# Fitting a nanobody to a strand and helix of SULAZ_0402

The site on the UPF0102 protein SULAZ_0402 poses a mixed chemical problem. A strand offers backbone groups that need well-aligned hydrogen-bond partners, while leucines and the aromatic rings of a nearby helix offer nonpolar surface to cover.

Target sequence: MNKREKGKKNEDLAVEFLKSKGYNILQRNFYTRSGEIDIVALKDDTVVFVEVRSLSKCYFGLPQESINKTKIKKIVKAAQQFLYKYNLTGKNVRFDVVAIFQDSITHIENAFTLDYL

Starting nanobody: QVQLVESGGGSVQAGGSLRLSCAASGNTISTYDTGWFRQAPGKEREGVAALDSDDGSTYYADSVKGRFTVSLDNAKNTVYLQMNSLKPEDTALYYCAARPPFKDVDVFSAATYLYWGQGTQVTVSA

A model of the two together, with the target as the first chain:
Amino acid sequence: MNKREKGKKNEDLAVEFLKSKGYNILQRNFYTRSGEIDIVALKDDTVVFVEVRSLSKCYFGLPQESINKTKIKKIVKAAQQFLYKYNLTGKNVRFDVVAIFQDSITHIENAFTLDYL
Amino acid sequence: QVQLVESGGGSVQAGGSLRLSCAASGNTISTYDTGWFRQAPGKEREGVAALDSDDGSTYYADSVKGRFTVSLDNAKNTVYLQMNSLKPEDTALYYCAARPPFKDVDVFSAATYLYWGQGTQVTVSA
Repeated sequence: MNKREKGKKNEDLAVEFLKSKGYNILQRNFYTRSGEIDIVALKDDTVVFVEVRSLSKCYFGLPQESINKTKIKKIVKAAQQFLYKYNLTGKNVRFDVVAIFQDSITHIENAFTLDYL
Repeated sequence: QVQLVESGGGSVQAGGSLRLSCAASGNTISTYDTGWFRQAPGKEREGVAALDSDDGSTYYADSVKGRFTVSLDNAKNTVYLQMNSLKPEDTALYYCAARPPFKDVDVFSAATYLYWGQGTQVTVSA
């Protein structure tokens, strides 16, 4: 399984996991010139932007700590564009990580700080 | 933001027709997906009909296909549900709902609809 196929499989796993936890998927792979959002979901009237991470080895630290600041800025910019496009700028927002290692799923709510908003 | 007000409900004998209206204000309804949902006493809310804003496609629950038609009048900023050949089983409180045209949503997933009217009662007697 190449990296693209593994990434798609892991994104599918993340979607099914989130659905099982009561999240409603709004869009997958929202692309902008400034960045990309893997999954946009709705939970309890909160718009949740989800970054899916495929890990190649067992990791004992917090998965969100491995995402560099440049990537976070791109995610925040893309999220702002999503909110503007759909007139959702007044909604509560949250940035989550779903990390997957050998089909083991870890869901980190509020994985990013909001210092970029 | 869009506000929705339903009208046109009432009582009718089986086999009759009603036309429900969903008047929108605060924004242009044609830029939203719209859906009609209904809830009978003691039952869960169910999707009945929907209109996709991107391509104008219409969707219907199996129980109403061929009898109900959803349409849009842009000039009046109003969505209609034409209900023909009504049955007692169609008795319910009918809701109009709208959502931004999210790309990967189920057409009848009520949780993805953000704006709702108060509902209009339809009663079909045998």

Numbering runs sequentially along each chain, without an antibody scheme. Every verdict on binding comes from a computed assessment of a modelled structure, not from measurement.

At the start, the binder meets the target through its CDR3 loop. Binder Pro100, Pro101 and Phe102 gather around target Tyr86 on the helix, while binder Lys103, Asp104, Val105 and Thr112 meet the strand at target Leu26 to Arg28. Each trial applies one or more swaps to the running best.

## CDR2 and the rim of the site

Q: Binder Asp55, in CDR2, has no lasting contact with the target. Does D55S improve predicted binding?

A: Yes, and the swap is carried forward. Ser55 makes no lasting contact either, so the contacts do not explain the gain.

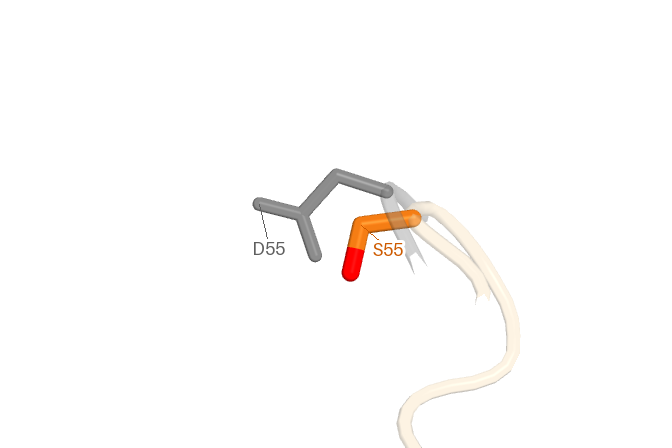
D55S has no target residue near enough to draw; close-ups show the old side chain in gray, the new one in orange and target residues in blue. Here and below, any dashes link polar atoms that lie close in one sampled model; only those that persist from model to model count as bonds in the text.

Q: Binder Ala111, in CDR3, grazes target Asn24 and Leu42. Does A111G make the nanobody a weaker predicted binder?

A: Yes, it is modelled as weaker. Gly111 grazes the same residues and binder Leu114 gains contact with target Leu42. However, binder Lys103 and Asp104 leave target Gln27, and Asp104 loses its backbone hydrogen bond to target Leu26. Glycine's flexibility may let this version of the loop shift.

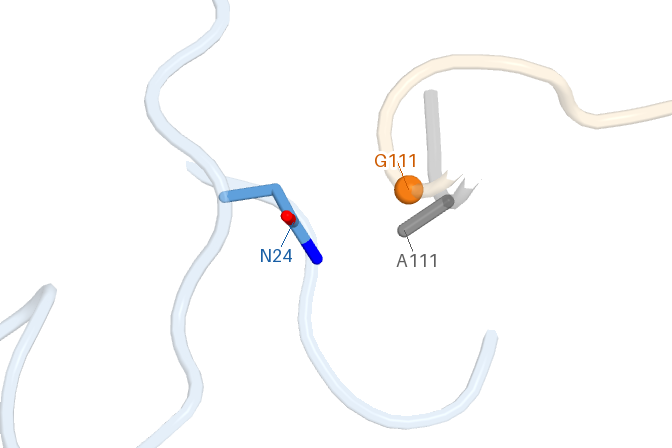
A111G is shown with target Asn24.

## CDR3 from helix to strand

Q: Binder Pro101 rests against target Tyr86. What is the expected binding outcome of P101M?

A: Probably greatly diminished binding. The variant cannot be placed reliably on the target, so its contacts are unknown. Proline may both shape the loop and present a compact face to the tyrosine, jobs that flexible methionine would do poorly.

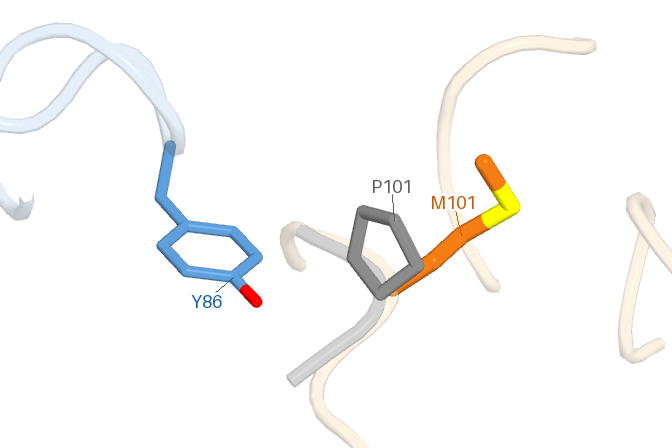
P101M is shown with target Tyr86.

Q: Binder Lys103 lies against target Gln27. Where does the K103D variant land relative to the running best?

A: Far below it in predicted binding, with no dependable bound structure. Aspartate reverses the charge and removes most of the long side chain, and either change could be responsible.

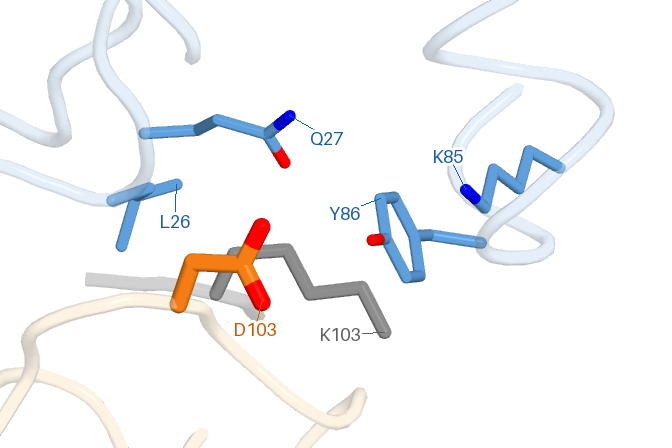
K103D is laid onto the earlier design's pose, with target Leu26, Gln27, Lys85 and Tyr86.

Q: Binder Val105 sits against target Leu26. Does V105A improve predicted binding?

A: Yes, and it joins D55S in the running best. Ala105 still touches Leu26 and adds a backbone-to-backbone hydrogen bond with it. Target Asn24 also gains a hydrogen bond from binder Ser109 and contact with binder Thr112. The smaller side chain probably lets the loop settle closer to the strand.

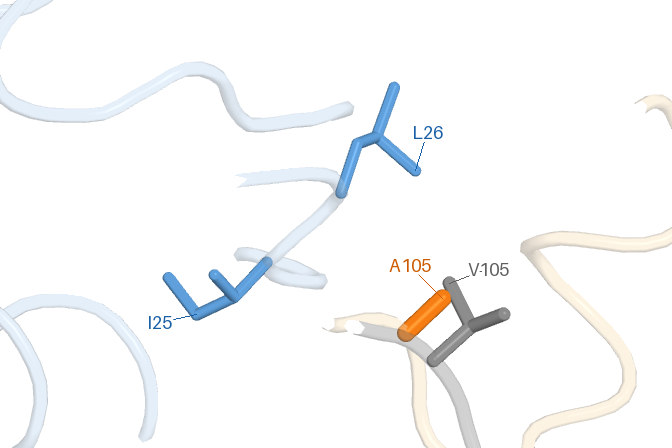
V105A is shown with target Ile25 and Leu26.

Q: Binder Ser53 in CDR2 and Ala110 in CDR3 have no persistent target contact. Binder Ser109 hydrogen-bonds to target Asn24, and binder Ala111 brushes target Asn24 and Leu42. Does S53A+S109N+A110K+A111G make the nanobody a weaker predicted binder?

A: No, it is predicted to be stronger, and all four swaps are kept. Asn109 preserves the hydrogen bond, Gly111 keeps the light contacts, and Ala53 and Lys110 find no steady partner. Binder Ala105 stops packing against target Leu26, binder Lys103 loses a backbone hydrogen bond to that residue, and binder Thr112 leaves Asn24.

These contacts do not explain the gain, and no single swap can take credit. A111G was unfavorable alone, so its effect either depends on context or is outweighed here.

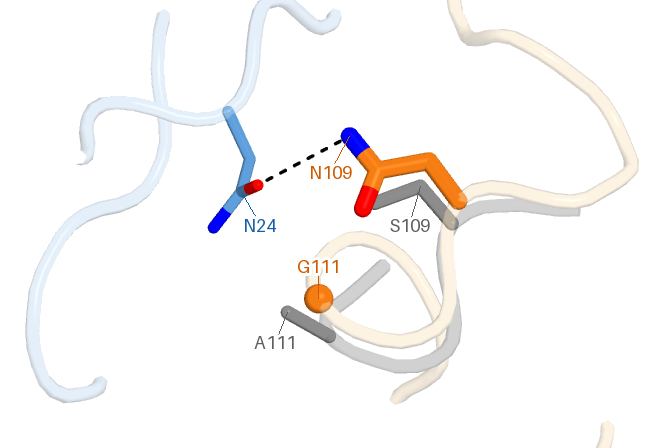
S109N+A111G is shown with target Asn24.

## The nonpolar patch

Q: Binder Phe102 nestles among target Leu26, Phe82, Tyr86 and Leu88, bridging strand and helix. What is the expected binding outcome of F102L?

A: Probably much weaker binding, and no trustworthy placement emerges. Leucine is nonpolar too, which suggests that the patch needs the size or flat shape of the ring.

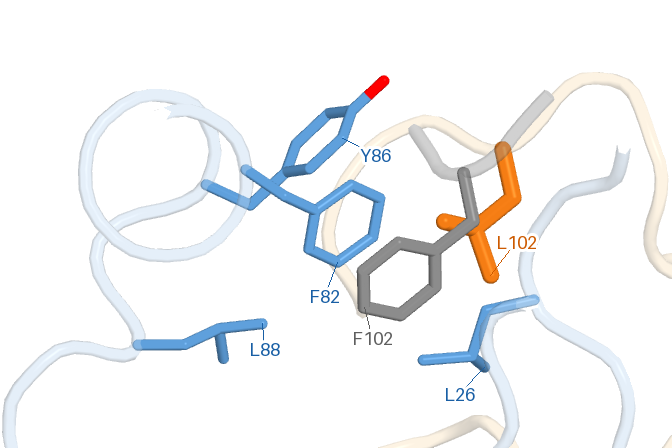
F102L is laid onto the earlier design's pose, with target Leu26, Phe82, Tyr86 and Leu88.

Q: Binder Phe102 covers that patch, and binder Asn109 hydrogen-bonds to target Asn24. Binder Gly111 skims target Asn24 and Leu42, while binder Leu114 skims target Leu42 and Leu88. Where does F102E+N109R+G111A+L114F land relative to the running best?

A: Far below it in the prediction, with no reliable complex to inspect. Putting a charge against the nonpolar patch is a plausible cause, but this trial cannot separate the four swaps.

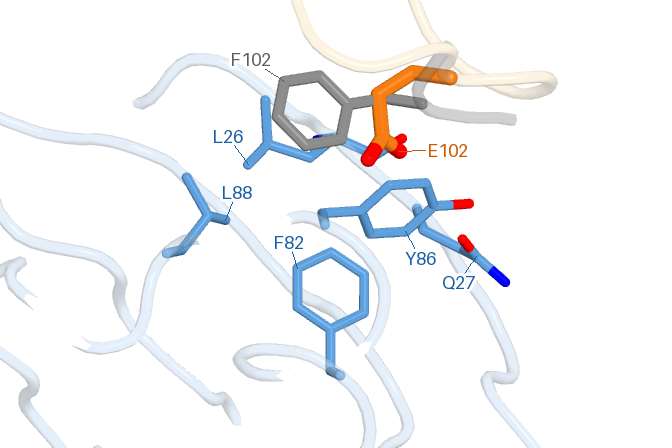
The F102E swap of this variant is laid onto the earlier design's pose, with target Leu26, Phe82, Tyr86 and Leu88.

## Along the strand

Q: The backbone of binder Ala105 hydrogen-bonds to that of target Leu26. Does A105P improve predicted binding?

A: No, it makes predicted binding much worse. Pro105 loses the bond and only brushes target Ile25 and Leu26. Binder Pro101 leaves target Tyr86, and binder Asp104 leaves target Gln27. Binder Leu114 gains contact with target Leu42 and binder Lys103 moves away from the like charge of target Lys85, but these do not compensate. Proline has no backbone NH and restricts the chain's angles, which probably spoils pairing with the strand.

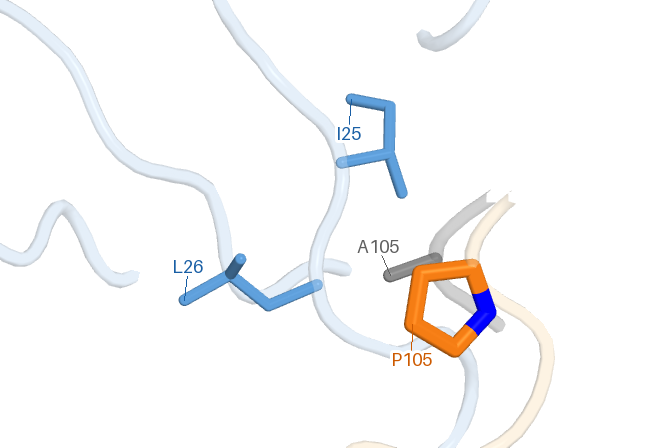
A105P is shown with target Ile25 and Leu26.

Q: Binder Thr112 leans on target Leu26. Does T112I make the nanobody a weaker predicted binder?

A: Yes, much weaker in the model. Ile112 touches both target Asn24 and Leu26, but binder Ala105 loses its backbone bond to Leu26. The extra bulk may prop the loop away from the strand.

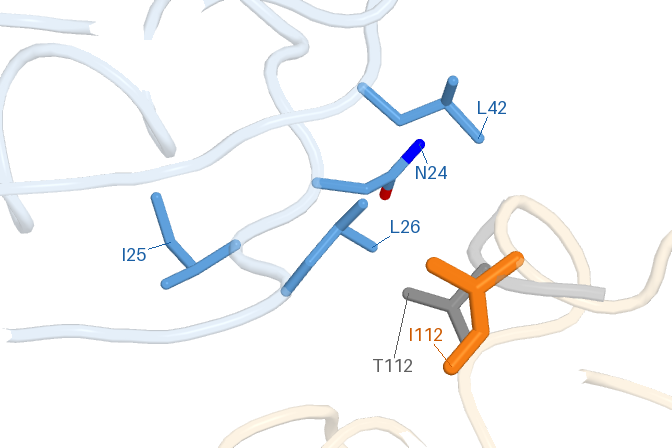
T112I is shown with target Asn24, Ile25, Leu26 and Leu42.

Q: Binder Asp104 pairs backbones with target Leu26, rests on target Gln27 and hydrogen-bonds to the backbone of target Arg28. What is the expected binding outcome of D104E?

A: Probably sharply diminished binding. Glu104 keeps the first two contacts but loses the bond to Arg28, and binder Ala105 loses its bond to Leu26. The charge is unchanged, so the likely problem is reach: one extra methylene would displace the carboxylate.

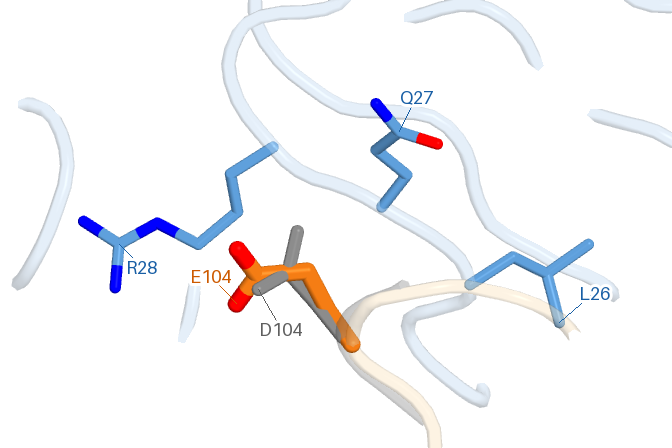
D104E is shown with target Leu26, Gln27 and Arg28.

Q: Binder Lys103 touches target Gln27 and lies near target Lys85. Binder Ala105 hydrogen-bonds to target Leu26, binder Thr112 rests on that leucine, and binder Val107 has no regular target contact. Where does K103P+A105I+V107L+T112V land relative to the running best?

A: Far below it in computed binding. Pro103 still touches Gln27 and Val112 still touches Leu26, but Ile105 and Leu107 have no steady partner, and binder Asp104 loses its hold on the strand. New contacts from binder Gly111 to target Asn24 and binder Leu114 to target Leu42 do not make up for this. Lost strand pairing is the likely cause, though no one swap can be blamed.

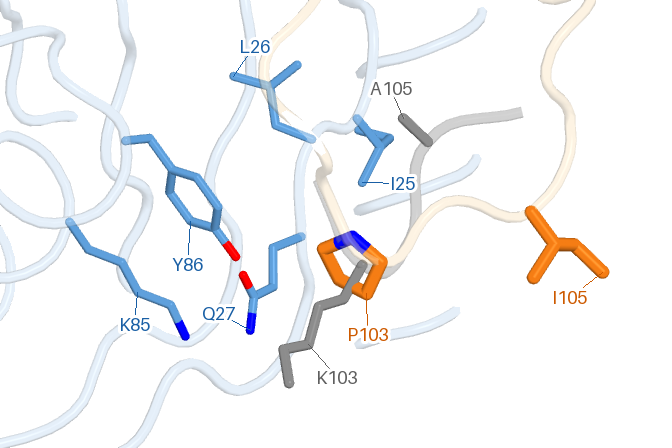
K103P+A105I is shown with target Ile25, Leu26, Gln27, Lys85 and Tyr86.

## The nonpolar patch and its borders

Q: Binder Phe102 contacts target Leu26, Phe82, Tyr86 and Leu88. Does F102E alone improve predicted binding?

A: No, predicted binding is far worse, and the binder has no convincing placement. This swap is therefore damaging without its earlier companions, probably because it removes the ring and offers a water-loving carboxylate to a largely nonpolar surface.

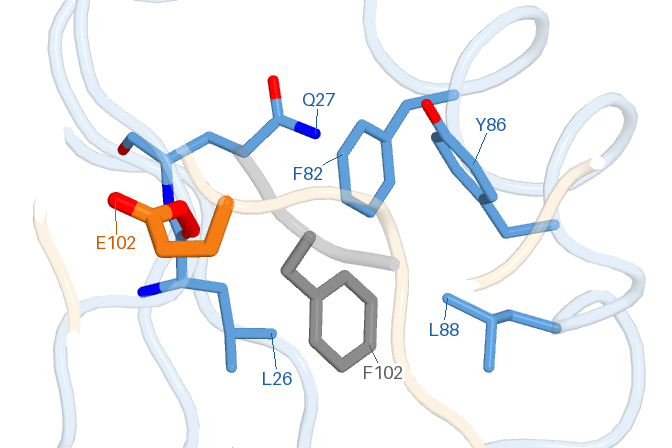
F102E is laid onto the earlier design's pose, with target Leu26, Gln27, Phe82, Tyr86 and Leu88.

Q: Binder Lys103 rests on target Gln27, close to the positive charge of target Lys85. Does K103E make the nanobody a weaker predicted binder?

A: Yes, it is computed to be far weaker. Glu103 only grazes target Leu26 and Gln27, and no salt bridge to Lys85 appears. Both acidic replacements fare badly, suggesting that lysine's packing or its effect on loop shape matters more than the nearby repulsion.

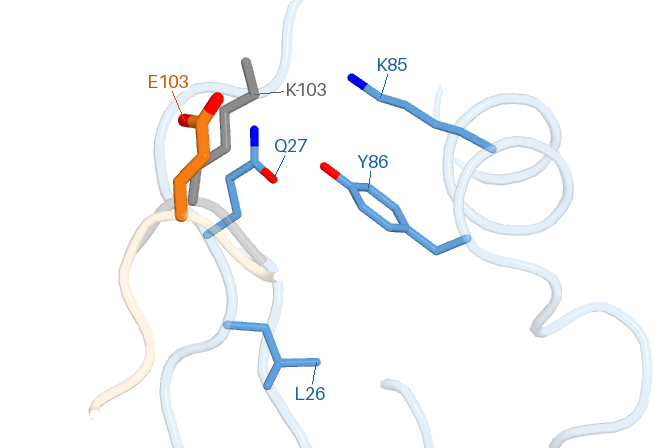
K103E is shown with target Leu26, Gln27, Lys85 and Tyr86.

Q: Binder Phe102 spans the patch between target Leu26 and Tyr86. What is the expected binding outcome of F102I?

A: Probably a large loss of binding, with no reliable bound arrangement. Like leucine, isoleucine is oily but smaller and branched, and it probably cannot cover the same surface.

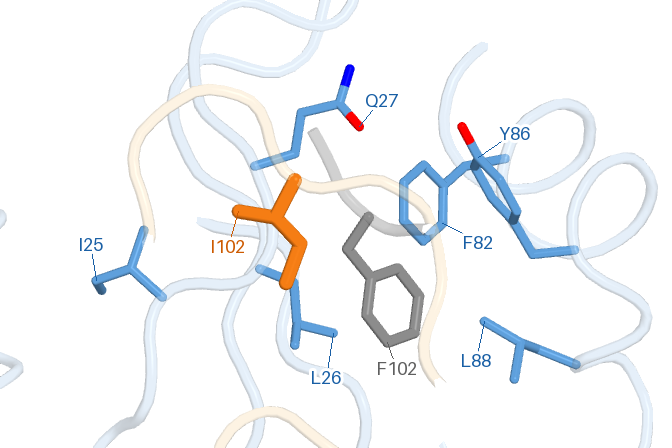
F102I is laid onto the earlier design's pose, with target Ile25, Leu26, Phe82, Tyr86 and Leu88.

Q: The partners of binder Phe102 include the rings of target Phe82 and Tyr86. Where does the F102M variant land relative to the running best?

A: Far below it in predicted binding, again without a dependable placement. Even a flexible nonpolar chain fails to substitute, which strengthens the inference that ring shape matters.

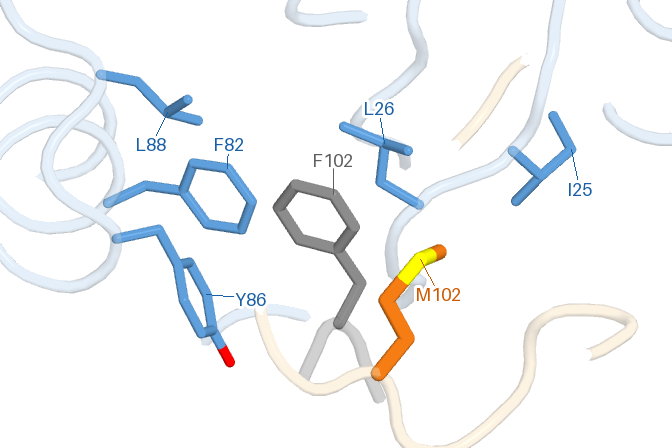
F102M is laid onto the earlier design's pose, with target Ile25, Leu26, Phe82, Tyr86 and Leu88.

Q: Binder Leu114, late in CDR3, lightly touches target Leu42 and Leu88. Does L114Y improve predicted binding?

A: No, it makes predicted binding much worse. Tyr114 presses against target Leu42, Leu88 and Lys91, binder Thr112 gains contact with target Asn24, and binder Lys103 is no longer close to target Lys85. These changes look helpful and leave the loss unexplained.

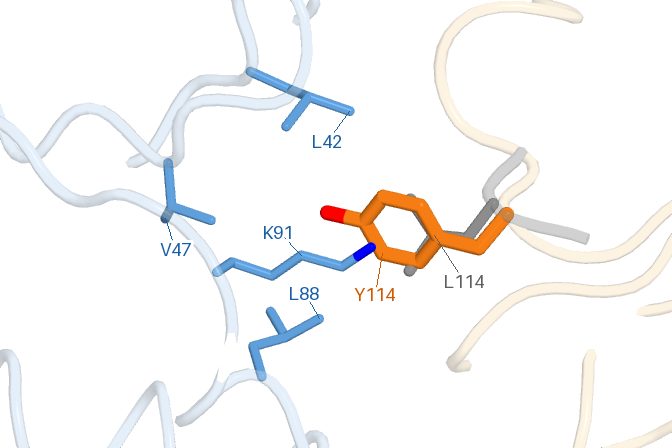
L114Y is shown with target Leu42, Val47, Leu88 and Lys91.

## What this target wants

The overall best design carries S53A+D55S+V105A+S109N+A110K+A111G. It is predicted to bind far better than the start, and its interface is modelled with confidence.

Final sequence: QVQLVESGGGSVQAGGSLRLSCAASGNTISTYDTGWFRQAPGKEREGVAALDADSGSTYYADSVKGRFTVSLDNAKNTVYLQMNSLKPEDTALYYCAARPPFKDADVFNKGTYLYWGQGTQVTVSA

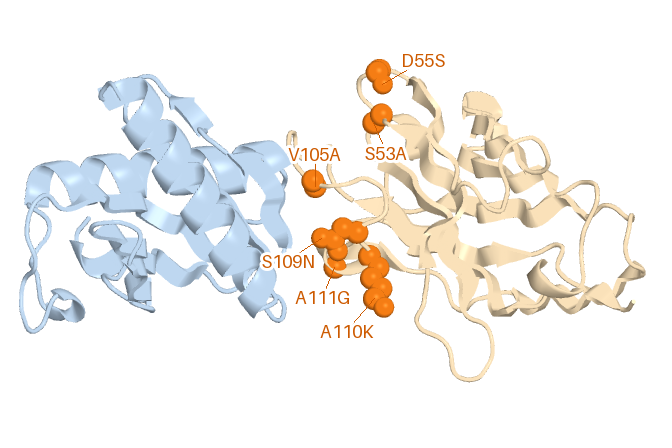
The final complex shows the target in pale blue and the binder in pale orange, with side chains that differ from the start as orange spheres.

The predictions favor a CDR3 that covers the nonpolar patch while pairing with the strand. On the helix side, that means binder Phe102 among target Leu26, Phe82, Tyr86 and Leu88, with binder Pro100 and Pro101 against Tyr86. Along the strand, they favor binder Lys103 on target Gln27, the short Asp104 bonded to the backbones of target Leu26 and Arg28, and a small Ala105 with its backbone NH available. A polar binder residue at 109 reaches target Asn24, and the modestly sized binder Thr112 rests on Leu26.

The predictions disfavor aliphatic or acidic replacements at binder position 102, methionine at 101, acids at 103, a longer acid at 104, proline at 105, isoleucine at 112 and tyrosine at 114. In these models, extra side-chain contact is a poor trade whenever it costs a backbone hydrogen bond to the strand.